Scientist: The target is a surface-adhesin protein E-like domain-containing protein from Burkholderiales.

Target sequence: MKRLILPLVLICLSATASAQWTPVIVDEMVITYIDRNTLRGPRDKSGLVRMWWLMDYQLVQIADERGYFSRLHHSEFDCKGQRMRLLSVALLSEHMGLGEVVFEDPVPRKWTPVQDQSFQDALRDIACINY

Starting antibody Fv, each chain numbered sequentially: VH: DVQLQESGPSLVKPSQTLSLTCSVTGDSITSRGWSWIRKFPGNRLEYMGFVLIGGTIYYNPSLKSRISITRDTSKNQYYLDLNSVTTEDTATYYCANFKFEYWGQGTLVTVSA VL: DIVLTQSPATLSVTPGNSVSLSCRASQSVLDFLHWYQQKSHESPRLLIKYANELLSGIPSRFSGSGSGTDFTLSINSVETEDFGMYFCQQVLYVPWTFGGGTKLEIK

In silico complex, binder last:
Amino acid sequence: MKRLILPLVLICLSATASAQWTPVIVDEMVITYIDRNTLRGPRDKSGLVRMWWLMDYQLVQIADERGYFSRLHHSEFDCKGQRMRLLSVALLSEHMGLGEVVFEDPVPRKWTPVQDQSFQDALRDIACINY
Amino acid sequence: DVQLQESGPSLVKPSQTLSLTCSVTGDSITSRGWSWIRKFPGNRLEYMGFVLIGGTIYYNPSLKSRISITRDTSKNQYYLDLNSVTTEDTATYYCANFKFEYWGQGTLVTVSA
Amino acid sequence: DIVLTQSPATLSVTPGNSVSLSCRASQSVLDFLHWYQQKSHESPRLLIKYANELLSGIPSRFSGSGSGTDFTLSINSVETEDFGMYFCQQVLYVPWTFGGGTKLEIK
Repeated sequence: MKRLILPLVLICLSATASAQWTPVIVDEMVITYIDRNTLRGPRDKSGLVRMWWLMDYQLVQIADERGYFSRLHHSEFDCKGQRMRLLSVALLSEHMGLGEVVFEDPVPRKWTPVQDQSFQDALRDIACINY
Repeated sequence: DVQLQESGPSLVKPSQTLSLTCSVTGDSITSRGWSWIRKFPGNRLEYMGFVLIGGTIYYNPSLKSRISITRDTSKNQYYLDLNSVTTEDTATYYCANFKFEYWGQGTLVTVSA
Repeated sequence: DIVLTQSPATLSVTPGNSVSLSCRASQSVLDFLHWYQQKSHESPRLLIKYANELLSGIPSRFSGSGSGTDFTLSINSVETEDFGMYFCQQVLYVPWTFGGGTKLEIK
């Protein structure tokens, strides 16, 4: 006769396990945030860095007649070359990457050149700051 | 047409909270973003923070544990609270819109024992 | 934080002459740079937004140029009302930062 002792539930409060969003670029209608934790991606010598970044809108945005307040990006930047690519994108119904997924595209896109002095160049500078 | 005016105390003691009001006329406070800026003796300007149209707030990290920015749409005003002040917070404080096209006259706040 | 270095710290000029004021950023701010004039006992006055866009009501003798890290404010034929402090401000990366200023004074 064996008694099964149920283990006590370990409380792993997932922290607010949301990304740590740091604001970096601000327009009156939208704030661009980066996830500081993704700047510590896998070490390799390729000079490629992946970063999660978010645009959070002050007013509702419309895609295919559905409303969203934030746009979540996962991008890869070439810190040795002047190029980047989008790995995935999602539109979220609430601010700060929260709520329902209104749209997503998980398919990585091709590398594109980063134009000098562009918004993409500013993002690349942020992603590559520790390289 | 848009006008801003700061008001509040000109003298605050160390460790107290500095509280300022910006009164806005000529536009609705919810139609724009609004800023607080200060100028120290010696002509050094510091951007303190903003409130945007949708109510999103940003604080300069140098101030993040001490600063609060709020607004009251019924009074068409927004506010600065700066806690635990020291003599190093002595400055002229300005309110301005997000695009910096309209500025208040500025108010000198001295922090002294 | 982005450091903006303005030079010279003081610029002495005879009215009627032209001057250029420099602002250098510690990293590229694209064209997200504003220029202000501040006279004694006045609030800052926005002169130029986004490196080269002159605000309405500002005299055409003021102009701005540059992008990235190196920016210039030019004043053609300085007038007596132009004396005072000039500041640059970057508005690309938060926290937004100002330069230390250039004092324009009569020679």

Colleague: All the structures and binding effects here come from computation rather than measurement.

Scientist: The first trial pairs HC G33N with LC Y93M. What happens?

Colleague: The modelled interaction gets much weaker, and the variant has no reliable pose. In the parent, the backbone of HC G33 in CDR-H1 hydrogen-bonds to target E28. LC Y93 in CDR-L3 lies against target I25, A122 and I126 and hydrogen-bonds to the A122 backbone. Asparagine may crowd the glycine site, and methionine lacks tyrosine's ring and hydroxyl, but either change could be responsible. We keep the parent.

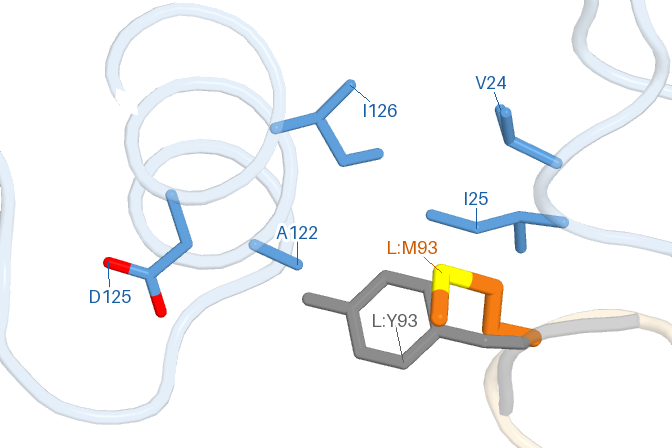
LC Y93M laid onto the parent's pose near target I25, A122 and I126, with the old side chain gray, the new one orange and target residues blue. In every panel, a dashed line is a polar contact in that particular model; the discussion ignores those that don't recur across predictions.

Scientist: What about HC F98R, in CDR-H3?

Colleague: It is a much poorer predicted binder. The phenylalanine rests against target V26, D27 and E28, while the arginine variant cannot be placed with confidence. A positive charge looks attractive beside those acidic residues, but perhaps the long side chain has no way to fit there.

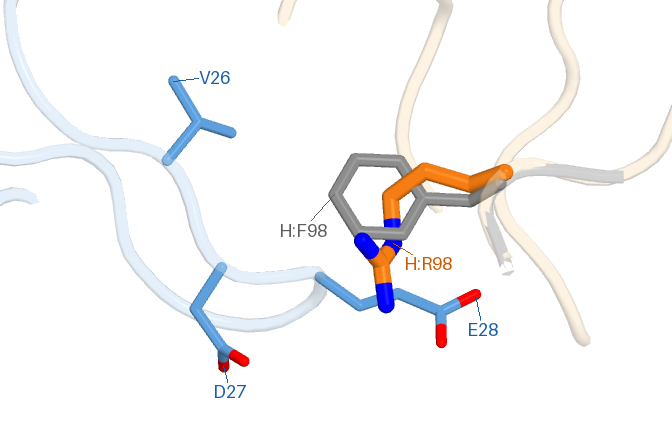
HC F98R overlaid on the parent's pose, with target V26, D27 and E28.

Scientist: And HC T56S, in CDR-H2?

Colleague: That scores above the parent and is carried forward. Threonine touches target I31 and hydrogen-bonds to target Q58. Serine gives up the I31 contact but bonds to Q58 through both its side chain and its backbone. Dropping the methyl group while keeping the hydroxyl may let the loop settle more snugly against the glutamine.

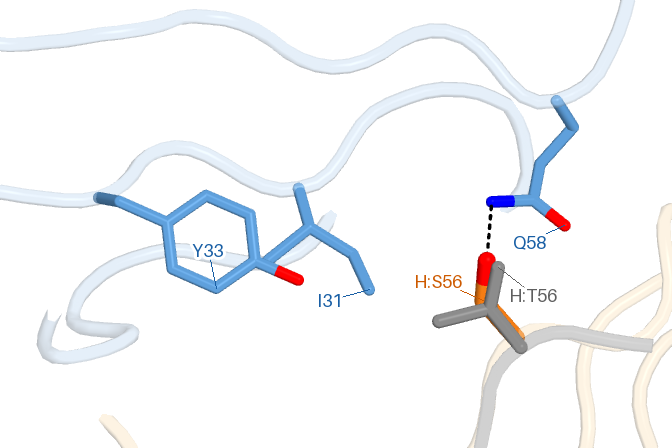
HC T56S with target I31, Y33 and Q58.

Scientist: How does LC L30K fare, in CDR-L1?

Colleague: The modelled interaction gets stronger, so this becomes the parent. Leucine reaches only target Q117. Lysine keeps that contact, extends along target D121 and A122, and forms salt bridges with D121 and D125. Those aspartates sit about a turn apart on a helix, so a flexible chain with a positive tip can reach both, which probably explains the gain.

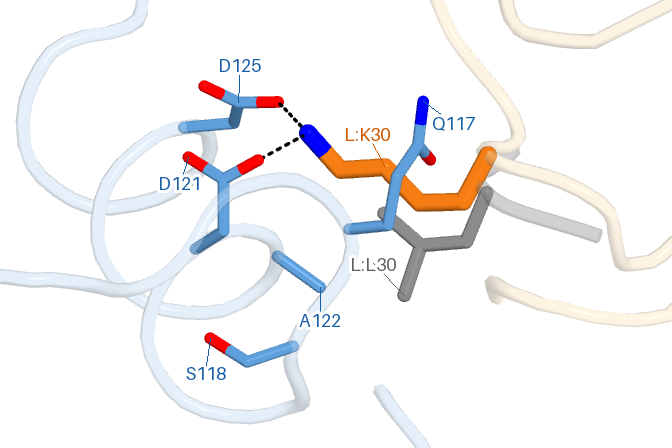
LC L30K with target Q117, D121, A122 and D125.

Scientist: Next is HC E101D, in CDR-H3.

Colleague: It scores level with the parent, which stays. Neither glutamate nor aspartate makes a lasting contact with the target, so shortening the side chain while keeping its charge has little to disturb.

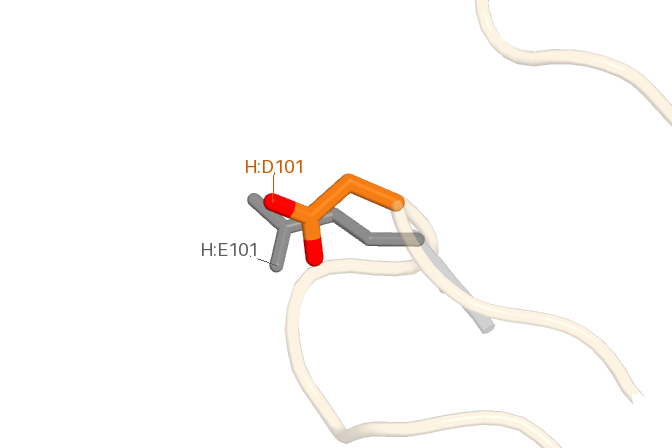
HC E101D, with no target residue near enough to be drawn.

Scientist: What does HC L52F do in CDR-H2?

Colleague: It makes a poorer predicted binder. Leucine sits among target E28, I31 and Q58, and phenylalanine keeps these neighbours and adds V26. HC I53 also picks up target M29, and LC D31 gains a backbone hydrogen bond to target Q117. However, HC F50 loses target I31, HC G55 loses its backbone bond to target Q58, and LC K30 leaves target A122. The ring seems to make room for itself at the expense of the surrounding fit.

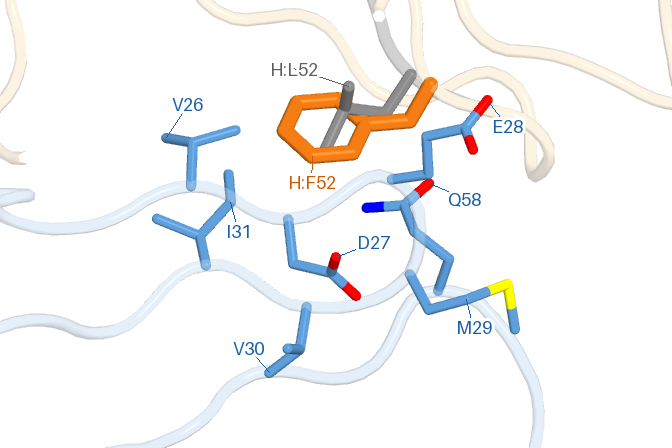
HC L52F with target V26, E28, I31 and Q58.

Scientist: Suppose we make LC L92S, in CDR-L3.

Colleague: The variant scores far below the parent and adopts a different pose. Leucine leans on target A122, whereas serine holds no steady contact. That small nonpolar contact may help fix the light chain against the helix, and a short polar side chain would be a poor substitute.

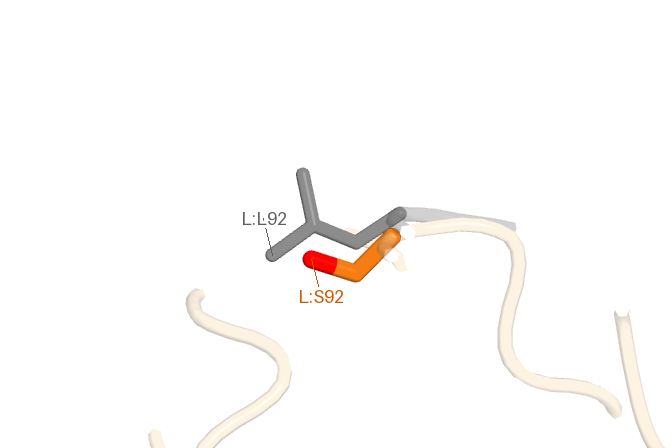
LC L92S, with the parent laid onto the variant's pose and no target residue near enough to be drawn.

Scientist: And LC L92Y at the same position?

Colleague: Here the modelled interaction gets much weaker. Tyrosine retains the contact with target A122 and adds a hydrogen bond to target D125, but LC K30 no longer lies along target Q117, D121 and A122. The ring probably intrudes on the lysine's space. Taken with serine, this suggests the site suits a medium-sized hydrophobic residue.

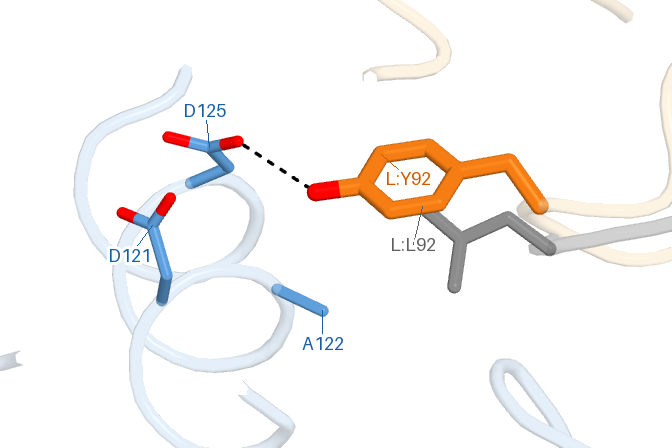
LC L92Y with target D121, A122 and D125.

Scientist: What comes of combining HC F98L and LC Y93P?

Colleague: The pair gives a much poorer predicted binder. At HC 98, leucine keeps target E28 but loses V26 and D27. At LC 93, proline only grazes target V24, giving up tyrosine's contacts with I25, A122 and I126 and its hydrogen bond. CDR-H2 rearranges too: HC L52 and I53 leave target E28, I53 moves to target M29, Q58 and L59, and HC G55 loses its bond to target Q58. We cannot divide the loss between the changes.

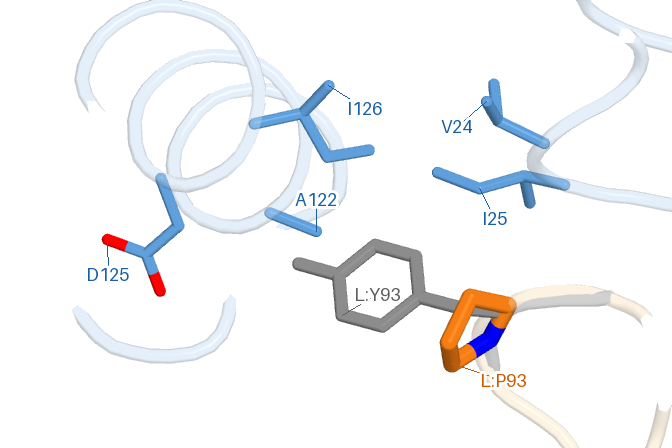
LC Y93P with target V24, I25, A122 and I126.

Scientist: How about HC L52P with LC V94L?

Colleague: That scores far below the parent, with no dependable pose. HC L52 normally contacts target E28, I31 and Q58. LC V94, in CDR-L3, nestles against target P23, V24 and V26 and makes a backbone-to-backbone hydrogen bond with V24 on a strand. Proline could distort CDR-H2, or the longer leucine could upset that strand pairing; this trial does not tell them apart.

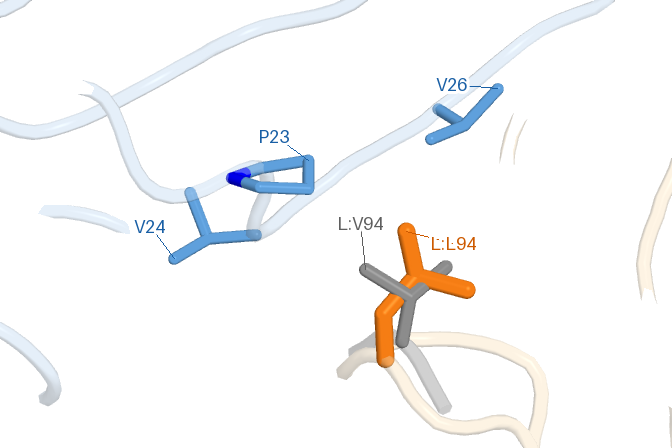
LC V94L superposed on the parent's pose, with target P23, V24 and V26.

Scientist: What happens with HC F98E?

Colleague: The modelled interaction is about unchanged, and we keep the parent. Glutamate loses the ring's contacts with target V26 and D27 and sits against E28, close to a like charge. HC G33 loses its bond to E28, while HC I53 trades E28 for target M29, Q58 and L59. Those new contacts might compensate, but they don't really explain why glutamate is tolerated and arginine is not. Simple charge matching would suggest the opposite.

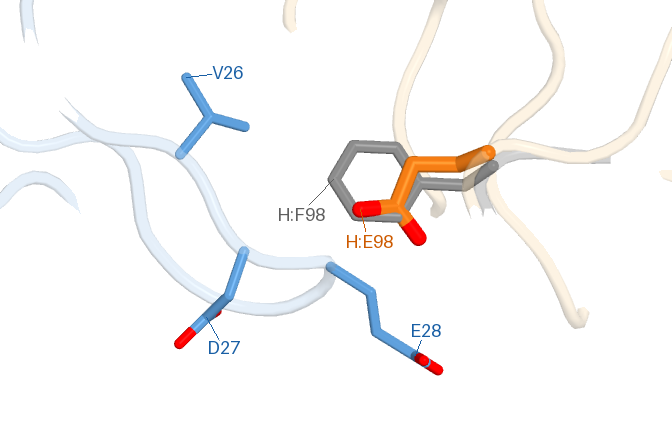
HC F98E with target V26, D27 and E28.

Scientist: Take HC G33I together with HC I53S.

Colleague: This is a far poorer predicted binder, and its placement is uncertain. Both positions meet target E28 in the parent, G33 through its backbone and I53, in CDR-H2, through side-chain packing. One change adds branched bulk and the other removes it, so either could spoil the fit around that glutamate.

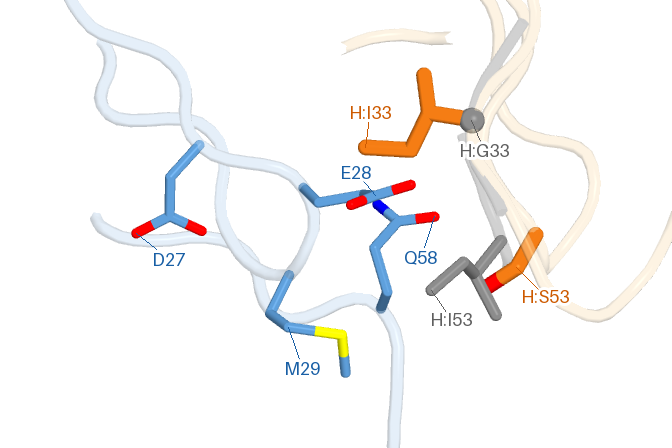
HC G33I and HC I53S laid onto the parent's pose, with target D27, E28, M29 and Q58.

Scientist: And HC G33D alone?

Colleague: It scores below the parent. The backbone hydrogen bond to target E28 gives way to an aspartate pressed against that same negative residue. HC K99 gains a salt bridge with E28, but HC L52 and I53 lose contact with it, and HC G55 loses its bond to target Q58. Both the added volume and the charge repulsion plausibly contribute.

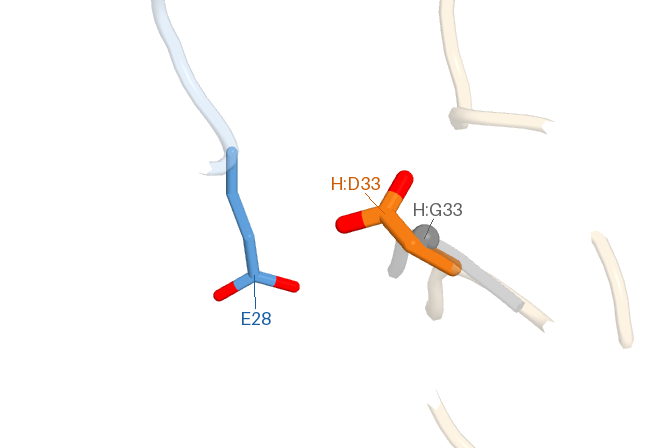
HC G33D with target E28.

Scientist: What is the result of HC L52Y plus LC K30Y?

Colleague: The modelled interaction gets far weaker, and no pose can be trusted. Tyrosine at LC 30 cannot make lysine's salt bridges with target D121 and D125. At HC 52 it puts a ring among target E28, I31 and Q58, where phenylalanine is already unfavorable. Both are plausible causes, and neither is isolated.

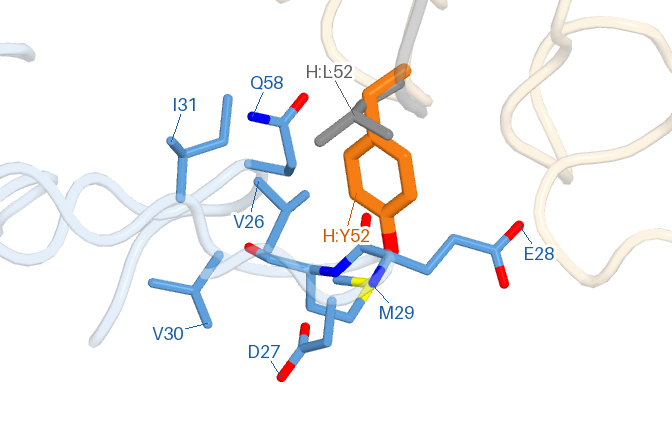
HC L52Y overlaid on the parent's pose, with target V26, E28, I31 and Q58.

Scientist: Does HC G33E behave differently from the aspartate?

Colleague: It too is a poorer predicted binder than the parent. Glutamate replaces the backbone bond with a like-charge contact to target E28. HC K99 again bridges to E28 and HC I53 gains target Q58, but HC L52 and I53 lose E28, and HC F50 loses target I31. Every variant with a side chain at HC 33 falls behind, which suggests limited room, although only the acidic ones are tried alone.

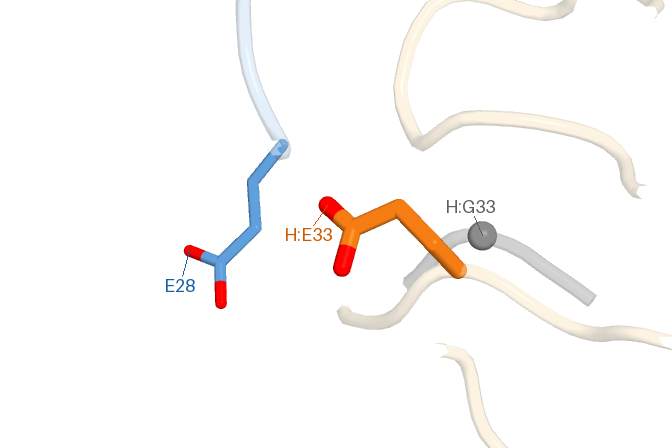
HC G33E with target E28.

Scientist: What about HC S56N?

Colleague: The modelled interaction gets weaker. Asparagine keeps the backbone bond to target Q58 and adds a hydrogen bond to target D56, but its side chain now merely rests against Q58 where serine's hydrogen-bonds. HC F50 also loses target I31, and HC G55 loses its bond to Q58. Since serine outscores both threonine and asparagine, a compact hydroxyl seems to suit this turn.

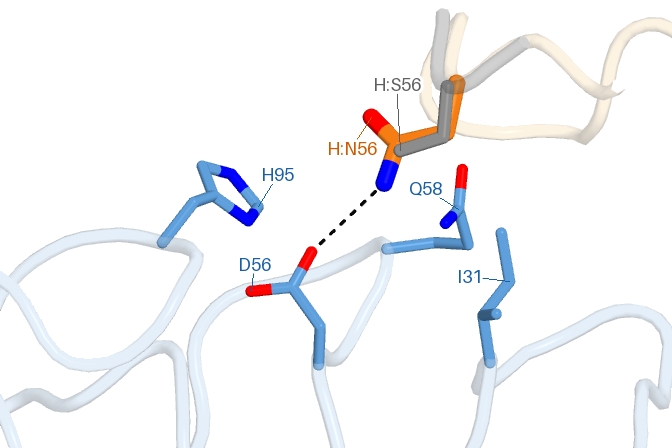
HC S56N with target I31, D56 and Q58.

Scientist: And LC D31N with LC W96Y?

Colleague: Together they make a better predicted binder, and both are carried forward. In CDR-L1, D31 only brushes target Q117, whereas N31 forms a backbone hydrogen bond to it. In CDR-L3, tryptophan and tyrosine alike make only glancing contact with target V26. Elsewhere, HC L52 gains V26 and HC K99 forms a salt bridge with target E28. Removing a negative charge near the acidic helix may help, as may a smaller ring that lets the heavy chain settle, but neither change can take the credit alone.

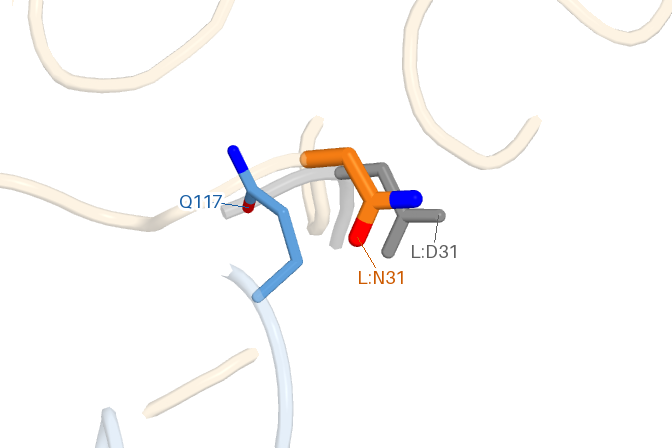
LC D31N with target Q117.

Scientist: Which design comes out best overall?

Colleague: The one carrying HC T56S and LC L30K, D31N and W96Y. It scores far above the starting design, and its predicted interface is confident.

Final sequences: VH: DVQLQESGPSLVKPSQTLSLTCSVTGDSITSRGWSWIRKFPGNRLEYMGFVLIGGSIYYNPSLKSRISITRDTSKNQYYLDLNSVTTEDTATYYCANFKFEYWGQGTLVTVSA VL: DIVLTQSPATLSVTPGNSVSLSCRASQSVKNFLHWYQQKSHESPRLLIKYANELLSGIPSRFSGSGSGTDFTLSINSVETEDFGMYFCQQVLYVPYTFGGGTKLEIK

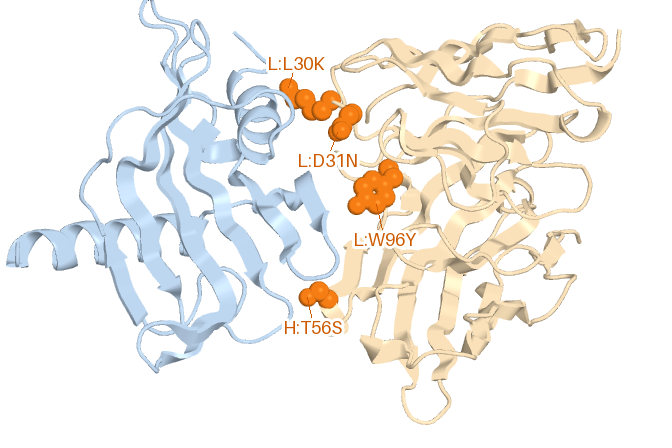
The whole final complex, with the target pale blue, the binder pale orange and the side chains that differ from the start shown as orange spheres.

Scientist: So what does this target want from a binder?

Colleague: The predictions favor hydrophobic cover for the target's strand residues P23 to V26 and I31, supplied by HC F50, L52, Y58 and F98 and LC Y93 and V94, with V94 also pairing backbone to backbone. Around target E28 they favor glycine at HC 33, with HC L52 and I53 close by and HC K99 supplying a positive charge. HC 98 is less clear, since glutamate does about as well as phenylalanine. Target Q58 suits a compact loop of HC G54, G55 and S56, offering backbone and hydroxyl hydrogen bonds.

On the target's acidic helix, the predictions favor lysine at LC 30 for D121 and D125, with LC L92 and Y93 against A122 and LC N31 bonding to nearby target Q117. They argue against acidic side chains at HC 33, rings at HC 52, asparagine at HC 56, arginine at HC 98, and serine or tyrosine at LC 92. An added contact tends not to pay in these models when it displaces the ones its neighbours already make.